# Fitting an antibody to ribosomal protein uL14A

A surface that mixes oily side chains, charged groups and exposed backbone poses a chemical problem: a binder must displace water while making up for the hydrogen bonds that water supplied. Here the surface belongs to large ribosomal subunit protein uL14A, and the binder is an antibody Fv.

Target sequence: MSRGRGAASGTKYRMTLGLPVQAIMNCADNSGAKNLYIVSVFGTGARLNRLPAASCGDMVLATVKKGKPDLRKKIMPAIVVRQRKAWRRKDGVYLYFEDNAGVIVNPKGEMKGSAITGPVAKECADLWPRIASNAGTVV

Starting design: VH: QVQLVQSGAEVKKPGASVKVSCKAFGYTFTNSFIHWVRQAPGQGLEWVGWISANIAYTNYAQKFQGRVTMTRDTSISTAYMELSRLRSDDTAVYYCARKLQGGRRLDIWGQGTMVTVSS VL: DIQMTQSPSSVSASVGDRVTIACRASESVNYRLNWYQQRPGKAPQLLIYAASSLYSGVPSRFSGSGSGTDFTLTINSLQPEDFATYYCQQATTMIPTFGGGTKLEIK

A model of the two together, with the target as the first chain:
């Protein structure tokens, strides 16, 4: 009966890409950064004919435009945890968040901060255990 | 038509430096990361580092921190890897490989550059 | 760092055989696993990405499966050009790691 469910769960719905390069998102961690400006994208499932853009769970290179002075001079990896642009899940439900948000990480995906403000998309938490462990709410 | 072409083989003495080039053809170079991967004779693949072609942001394997510098010149679509203070155990074939921005795979590889370090 | 372990380290097989190569990750990489083929004296070439997706131009006799920590590359009806070394590589973080390789030799 439900063996197809396990195999079908390997089928991945493409997320709608909500954050192009040059987008600004909130910083949802407690690192001292208030926002993040996306300069480059490490995404999932890139294709040659698509503009560089990110969705929840994607890793990006970003700079801080507002926040502590010592953070504003650096390009740092970050992971998108929320996006405004709605996307469709396997069950047909569309989700969106009130904001675009990311958290600062190192190249291994370990957070600079210790806490995340607000919810984290399940697509992000499933990909990044260290983010999941710091998330208060996963939706 | 998409390809990466590397500079020719090099023979170096211990303590010297080597600079390997990797020229991209057939795609928008700045829409990619260039990875460098080496392979000692008879051994597996070892990641050295990568550079973002559009912003020159780099990330190096811890083993090579302080000895490797990766650069690029967008006007000629070329990435470079320079390895200093060479040792005999740096003898390897050095490959460059493309990862498209937003991708997770090394889909196009250069032909490799043999670097031999011998006294 | 995520360590990748391949087994066997080598295998001898005949043309027409079915060969299976295993790759295990030290922690979950979800489906973010690539397979590369390296013929002697040549650069590696991408075979399979995202655990099971065939790269353009790769023959259908190659297939990949698995998720999480355990992955398999299968070659059905081995051909003379398939005698090469095969590497798995995790693509979860910005720091890729490769398996030690599996050398496939003609019997």
């Amino acid at each position: 009966m439900s063996r197809g469910r396990g195999a079908a769960s390997g089928t991945k719905y493409r997320m709608t890409l909500g954050l192009p390069v040059q987008a600004i998102m909130n910083c949802a961690d407690n690192s001292g950064a208030k926002n993040l400006y996306i300069v480059s994208v490490f995404g999932t499932g890139a294709r040659l004919n698509r503009l560089p853009a990110a969705s929840c769970g994607d890793m990006v290179l970003a700079t801080v435009k507002k926040g502590k002075p010592d953070l504003r001079k650096k390009i740092m990896p970050a992971i998108v945890v929320r996006q405004r642009k709605a996307w469709r899940r396997k069950d047909g439900v569309y989700l969106y968040f009130e904001d675009n948000a990311g958290v600062i990480v190192n190249p291994k995906g370990e957070m600079k901060g210790s806490a995340i403000t607000g919810p984290v998309a399940k697509e992000c938490a499933d990909l990044w255990p260290r983010i999941a462990s710091n998330a208060g709410t996963v939706v | 038509q998409v390809q990466l072409v590397q500079s020719g083989a090099e023979v170096k003495k211990p303590g010297a430096s080597v600079k390997v080039s990797c020229k991209a053809f057939g795609y928008t170079f700045t829409n990619s990361f260039i990875h460098w991967v080496r392979q000692a004779p008879g051994q597996g693949l070892e990641w050295v580092g990568w550079i973002s072609a559009n912003i020159a942001y780099t990330n190096y394997a811890q083993k090579f921190q302080g000895r490797v510098t990766m650069t690029r010149d967008t006007s000629i679509s070329t990435a470079y890897m320079e390895l200093s203070r060479l040792r005999s155990d740096d003898t390897a074939v050095y490959y460059c490989a493309r990862k498209l921005q937003g991708g997770r795979r090394l889909d196009i590889w250069g032909q490799g550059t043999m670097v031999t370090v011998s006294s | 760092d995520i360590q990748m372990t391949q087994s066997p380290s080598s295998v001898s097989a005949s043309v027409g055989d079915r060969v299976t190569i295993a790759c295990r990750a030290s922690e979950s990489v979800n489906y973010r696993l690539n397979w590369y083929q390296q013929r002697p004296g040549k650069a590696p070439q991408l075979l399979i990405y995202a655990a099971s997706s065939l790269y353009s131009g790769v023959p259908s006799r190659f297939s990949g499966s698995g998720s999480g920590t355990d992955f398999t590359l299968t070659i059905n009806s081995l051909q003379p050009e398939d005698f090469a070394t095969y590497y798995c590589q995790q693509a979860t973080t910005m720091i890729p790691t490769f398996g030690g390789g599996t050398k496939l030799e003609i019997k």

All structures and binding effects here are computed, and would need confirming by experiment. Antibody residues carry VH or VL and are numbered sequentially along each chain. Each candidate is built from and compared with the reference, the best design so far.

## The VL loops and their VH neighbours

Problem: What does Y to N at position 31 of VL, in CDR-L1, do?

Solution: The modelled interface is about as good as before, and the starting design stays the reference. Neither version docks reliably, so there are no contacts to compare between ring and amide.

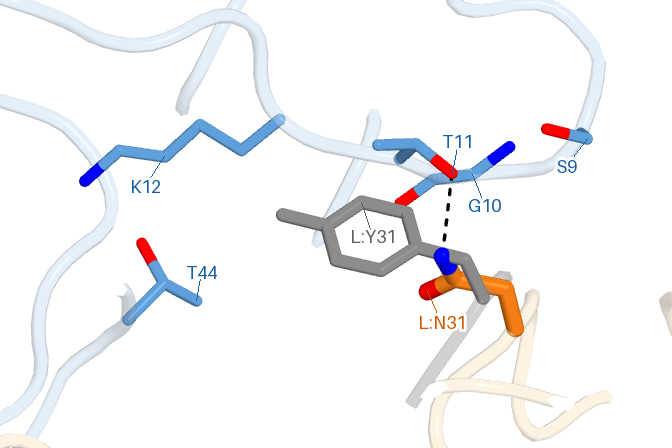
VL Y to N at position 31 with target G10, T11 and K12, showing the old side chain in gray, the new in orange and the target in blue. Throughout, dashed lines are the polar contacts of just the one model drawn; some don't hold up in repeat predictions, and the text doesn't count them.

Problem: What about Q to L at position 101 of VH (CDR-H3), with M to W at position 94 of VL (CDR-L3)?

Solution: This candidate is less likely to bind, by the model, and is dropped. One change removes an amide and the other adds a bulky ring, but with docking still uncertain, contacts offer no explanation.

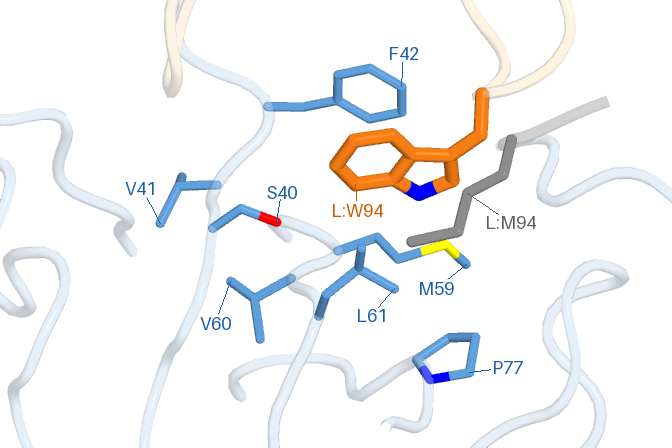
VL M to W at position 94, with target F42, M59, L61 and P77.

Problem: How does W to R at position 50 of VH (CDR-H2) fare alongside N to E at position 30 of VL (CDR-L1)?

Solution: The modelled interface deteriorates, so the reference stands. Both changes introduce charge, and one removes an aromatic ring. Without a dependable placement on the target, the cause stays open.

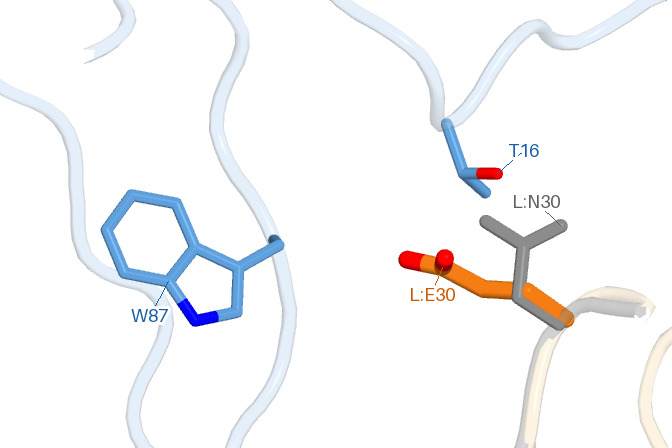
VL N to E at position 30, with target T16 and W87 and the old binder overlaid on the new pose.

Problem: What follows from I to V at position 95 of VL, in CDR-L3?

Solution: The modelled interface improves, and the change is kept. The antibody now settles into a defined position, with VL V95 against target P107. Valine is one carbon smaller than isoleucine, and its shape may sit more easily beside the nonpolar proline ring.

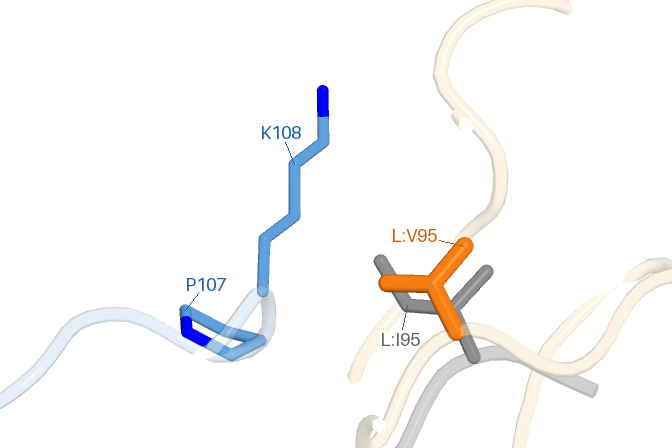
VL I to V at position 95, with target P107 and K108.

Problem: What does T to H at position 92 of VL do in the same loop?

Solution: By the model, binding becomes more likely, and this is the new reference. VL T92 only grazes target W128. Histidine lies against target L127 and W128 and hydrogen-bonds to the L127 backbone, suggesting that a ring with polar atoms suits this spot. Elsewhere, VH W50 gains contact with target L61, and VH Q101 a hydrogen bond to target S40.

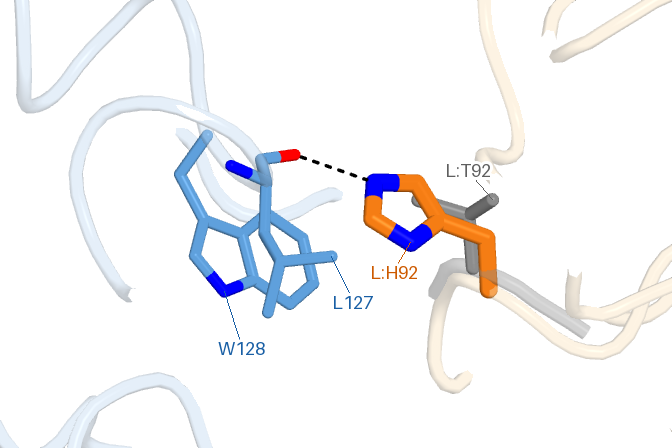
VL T to H at position 92, with target L127 and W128.

Problem: And R to A at position 32 of VL, in CDR-L1?

Solution: The modelled interface improves, so alanine carries forward. VL R32 rests on target L127, whereas alanine makes no lasting contact. Removing a large charged group beside leucine may help, but the contacts alone do not explain the gain.

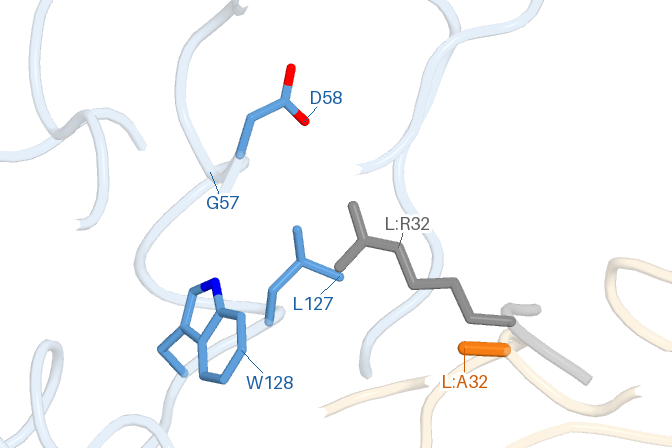
VL R to A at position 32, with target D58, L127 and W128.

## CDR-L3 and CDR-H3

Problem: What happens with M to F at position 94 of VL, in CDR-L3?

Solution: The modelled interface deteriorates sharply, and methionine stays. VL M94 nestles among target F42, M59, L61, P77 and P107, with a backbone hydrogen bond to P107. Phenylalanine keeps all of this except P77, while VH K99 loses its hydrogen bond to the target F42 backbone. A flexible chain probably fits this hydrophobic patch better than a rigid ring, consistent with the earlier pair containing tryptophan.

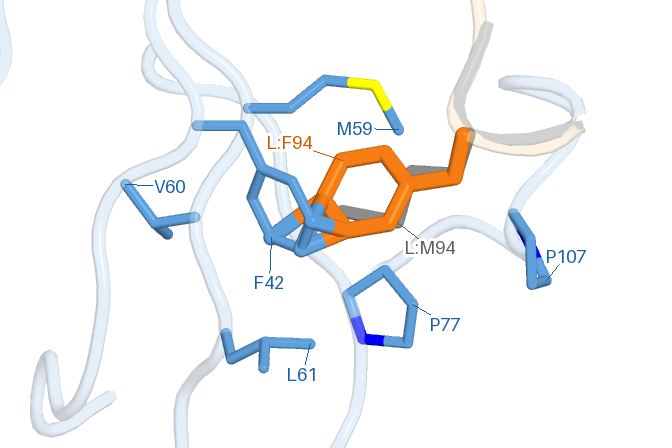
VL M to F at position 94, with target F42, M59, L61, P77 and P107.

Problem: In CDR-H3 of VH, what comes of Q to L at position 101 plus G to S at position 103?

Solution: The candidate is far less likely to bind, by the model, and is set aside. In the reference, VH Q101 touches target S40 and P52 and hydrogen-bonds to S40 and the V41 backbone, while VH G103 brushes target F42 and G43. The candidate no longer docks reliably. Leucine cannot make an amide's hydrogen bonds, and serine may restrict the loop, but neither change is tested alone.

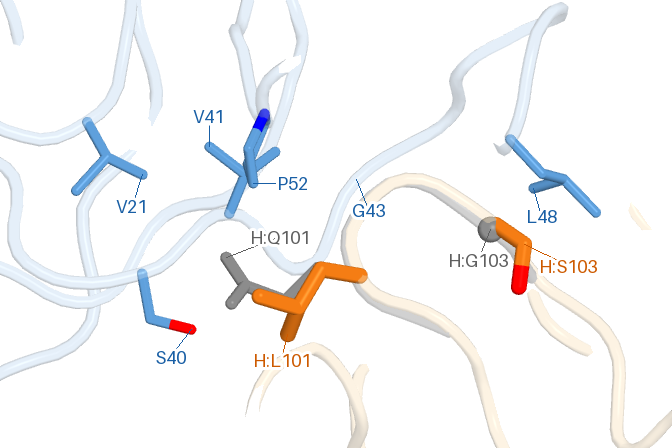
VH Q to L at position 101 and G to S at position 103, overlaid on the reference pose with target S40, V41, G43 and P52.

Problem: Back in CDR-L3, what does V to M at position 95 of VL do?

Solution: The modelled interface holds roughly steady, and valine remains. Methionine keeps the contact with target P107 and also reaches K108, to no clear benefit. Since this longer chain is tolerated, valine's advantage over isoleucine seems more about shape than size.

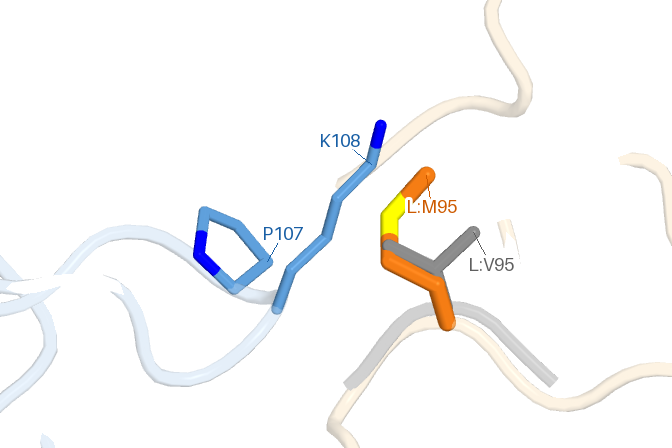
VL V to M at position 95, with target P107 and K108.

## CDR-H1, CDR-H2 and neighbouring CDR-L3

Problem: How does VH respond to F to L at position 33 (CDR-H1) with W to L at position 50 (CDR-H2)?

Solution: Binding becomes much less likely, by the model, and neither change is kept. Both original rings press on target F42, and VH F33 also meets target L61. With the leucines, the antibody's placement becomes uncertain. Broad aromatic faces may cover this patch better, though the loss cannot be assigned to either position.

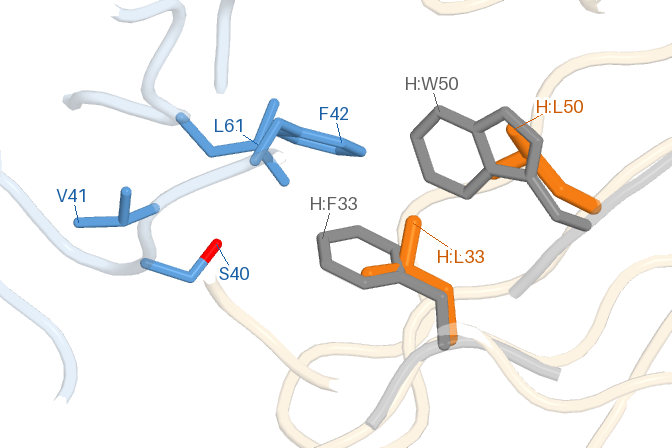
VH F to L at position 33 and W to L at position 50, with target V41, F42 and L61.

Problem: What about S to A at position 52 of VH (CDR-H2), with T to D at position 93 of VL (CDR-L3)?

Solution: Together they improve the modelled interface, and both enter the reference. VH position 52 only skims target S40 and L61, before and after. VL D93 keeps threonine's contact with target K108 and adds W128, while VH N54 gains a hydrogen bond to target S40. A negative charge near lysine could help, but no salt bridge appears there, and the credit belongs to the pair.

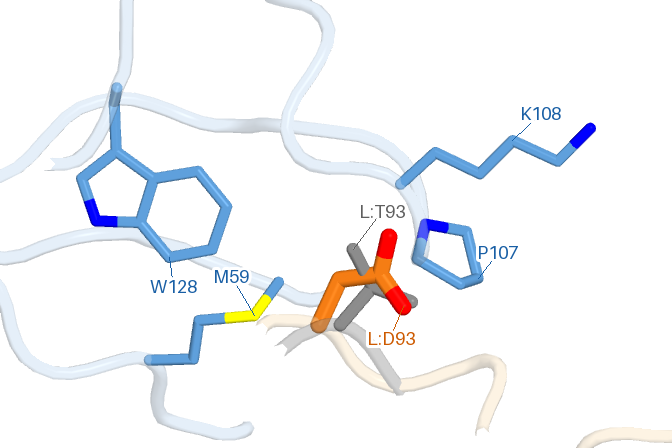
VL T to D at position 93, with target P107, K108 and W128.

Problem: What is the effect of Y to I at position 57 of VH, in CDR-H2?

Solution: The modelled interface deteriorates severely, so tyrosine is retained. VH Y57 lies across target L61 and I75, and with isoleucine the model finds no convincing arrangement. A shorter, branched side chain probably cannot span the same surface.

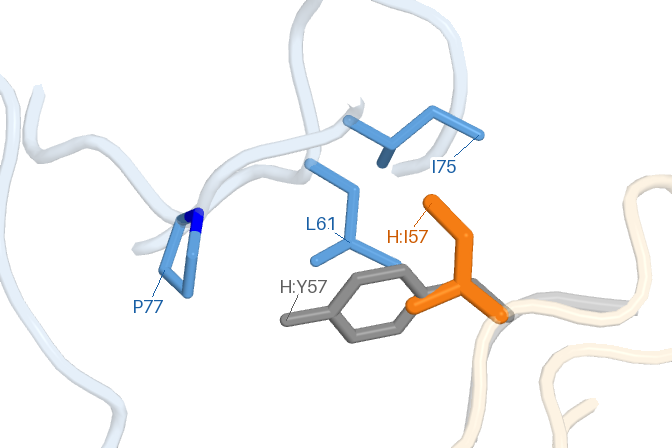
VH Y to I at position 57, overlaid on the reference pose with target L61, I75 and P77.

## Along the CDR3 loops

Problem: What does G to A at position 102 of VH do in CDR-H3?

Solution: The model makes this candidate less likely to bind, and glycine stays. VH G102 forms backbone-to-backbone hydrogen bonds with target V41, T44 and G45. Alanine loses the V41 bond, although it leans on target G45 and A46, and VH Q101 gains a backbone bond to target G43. The added methyl may nudge the loop into a poorer alignment.

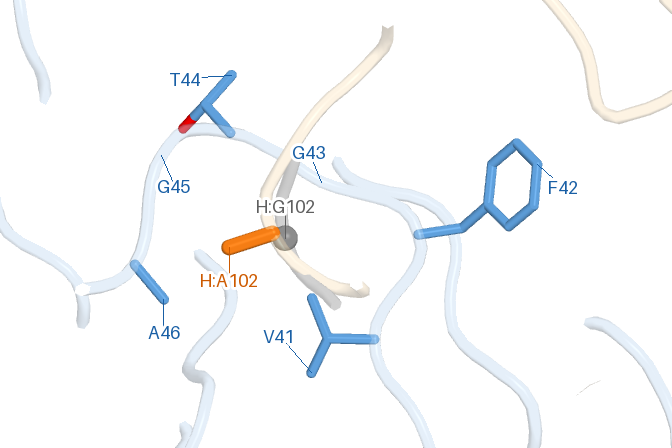
VH G to A at position 102, with target V41, T44, G45 and A46.

Problem: In CDR-L3 of VL, what follows from A to I at position 91 with D to T at position 93?

Solution: The modelled interface improves, and both changes are kept. VL A91 has no persistent contact, whereas isoleucine reaches target F42. The restored VL T93 touches target K108 but gives up W128. Target S40 gains a hydrogen bond from VH Q101 and loses that from VH N54. Extra hydrophobic cover on target F42 is a plausible reason, though the pairing prevents a firm assignment.

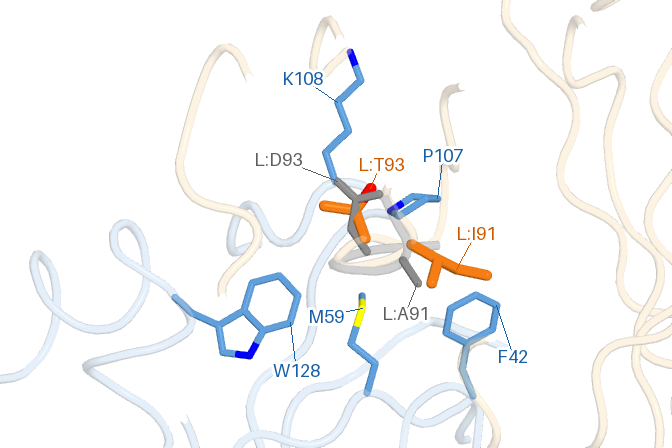
VL A to I at position 91 and D to T at position 93, with target F42, K108 and W128.

## The whole interface

This last candidate is the best overall and, by the model, far more likely to bind than the start. It differs from the start at VH A52 and VL A32, I91, H92 and V95.

Final design: VH: QVQLVQSGAEVKKPGASVKVSCKAFGYTFTNSFIHWVRQAPGQGLEWVGWIAANIAYTNYAQKFQGRVTMTRDTSISTAYMELSRLRSDDTAVYYCARKLQGGRRLDIWGQGTMVTVSS VL: DIQMTQSPSSVSASVGDRVTIACRASESVNYALNWYQQRPGKAPQLLIYAASSLYSGVPSRFSGSGSGTDFTLTINSLQPEDFATYYCQQIHTMVPTFGGGTKLEIK

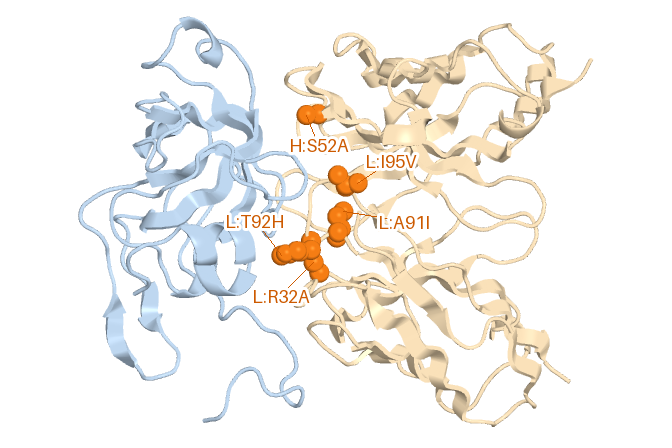
The final complex, with the target pale blue, the binder pale orange and side chains that differ from the start as orange spheres.

The predictions favor well-shaped hydrophobic cover around target F42 and L61: aromatic rings at VH 33, 50 and 57, flexible methionine at VL 94, and probably isoleucine at VL 91. Nearby, they favor histidine at VL 92 against target L127 and W128, valine or methionine at VL 95 against target P107, and alanine over arginine at VL 32.

Along target S40 to G45, they favor hydrogen bonding from VH K99, the amide-bearing VH Q101, and the glycines at VH 102 and 103. They argue against adding side chains at those glycines, putting a ring at VL 94, or trading the VH aromatics for branched aliphatic residues. Where changes come only in pairs, the advice for each single position is less certain.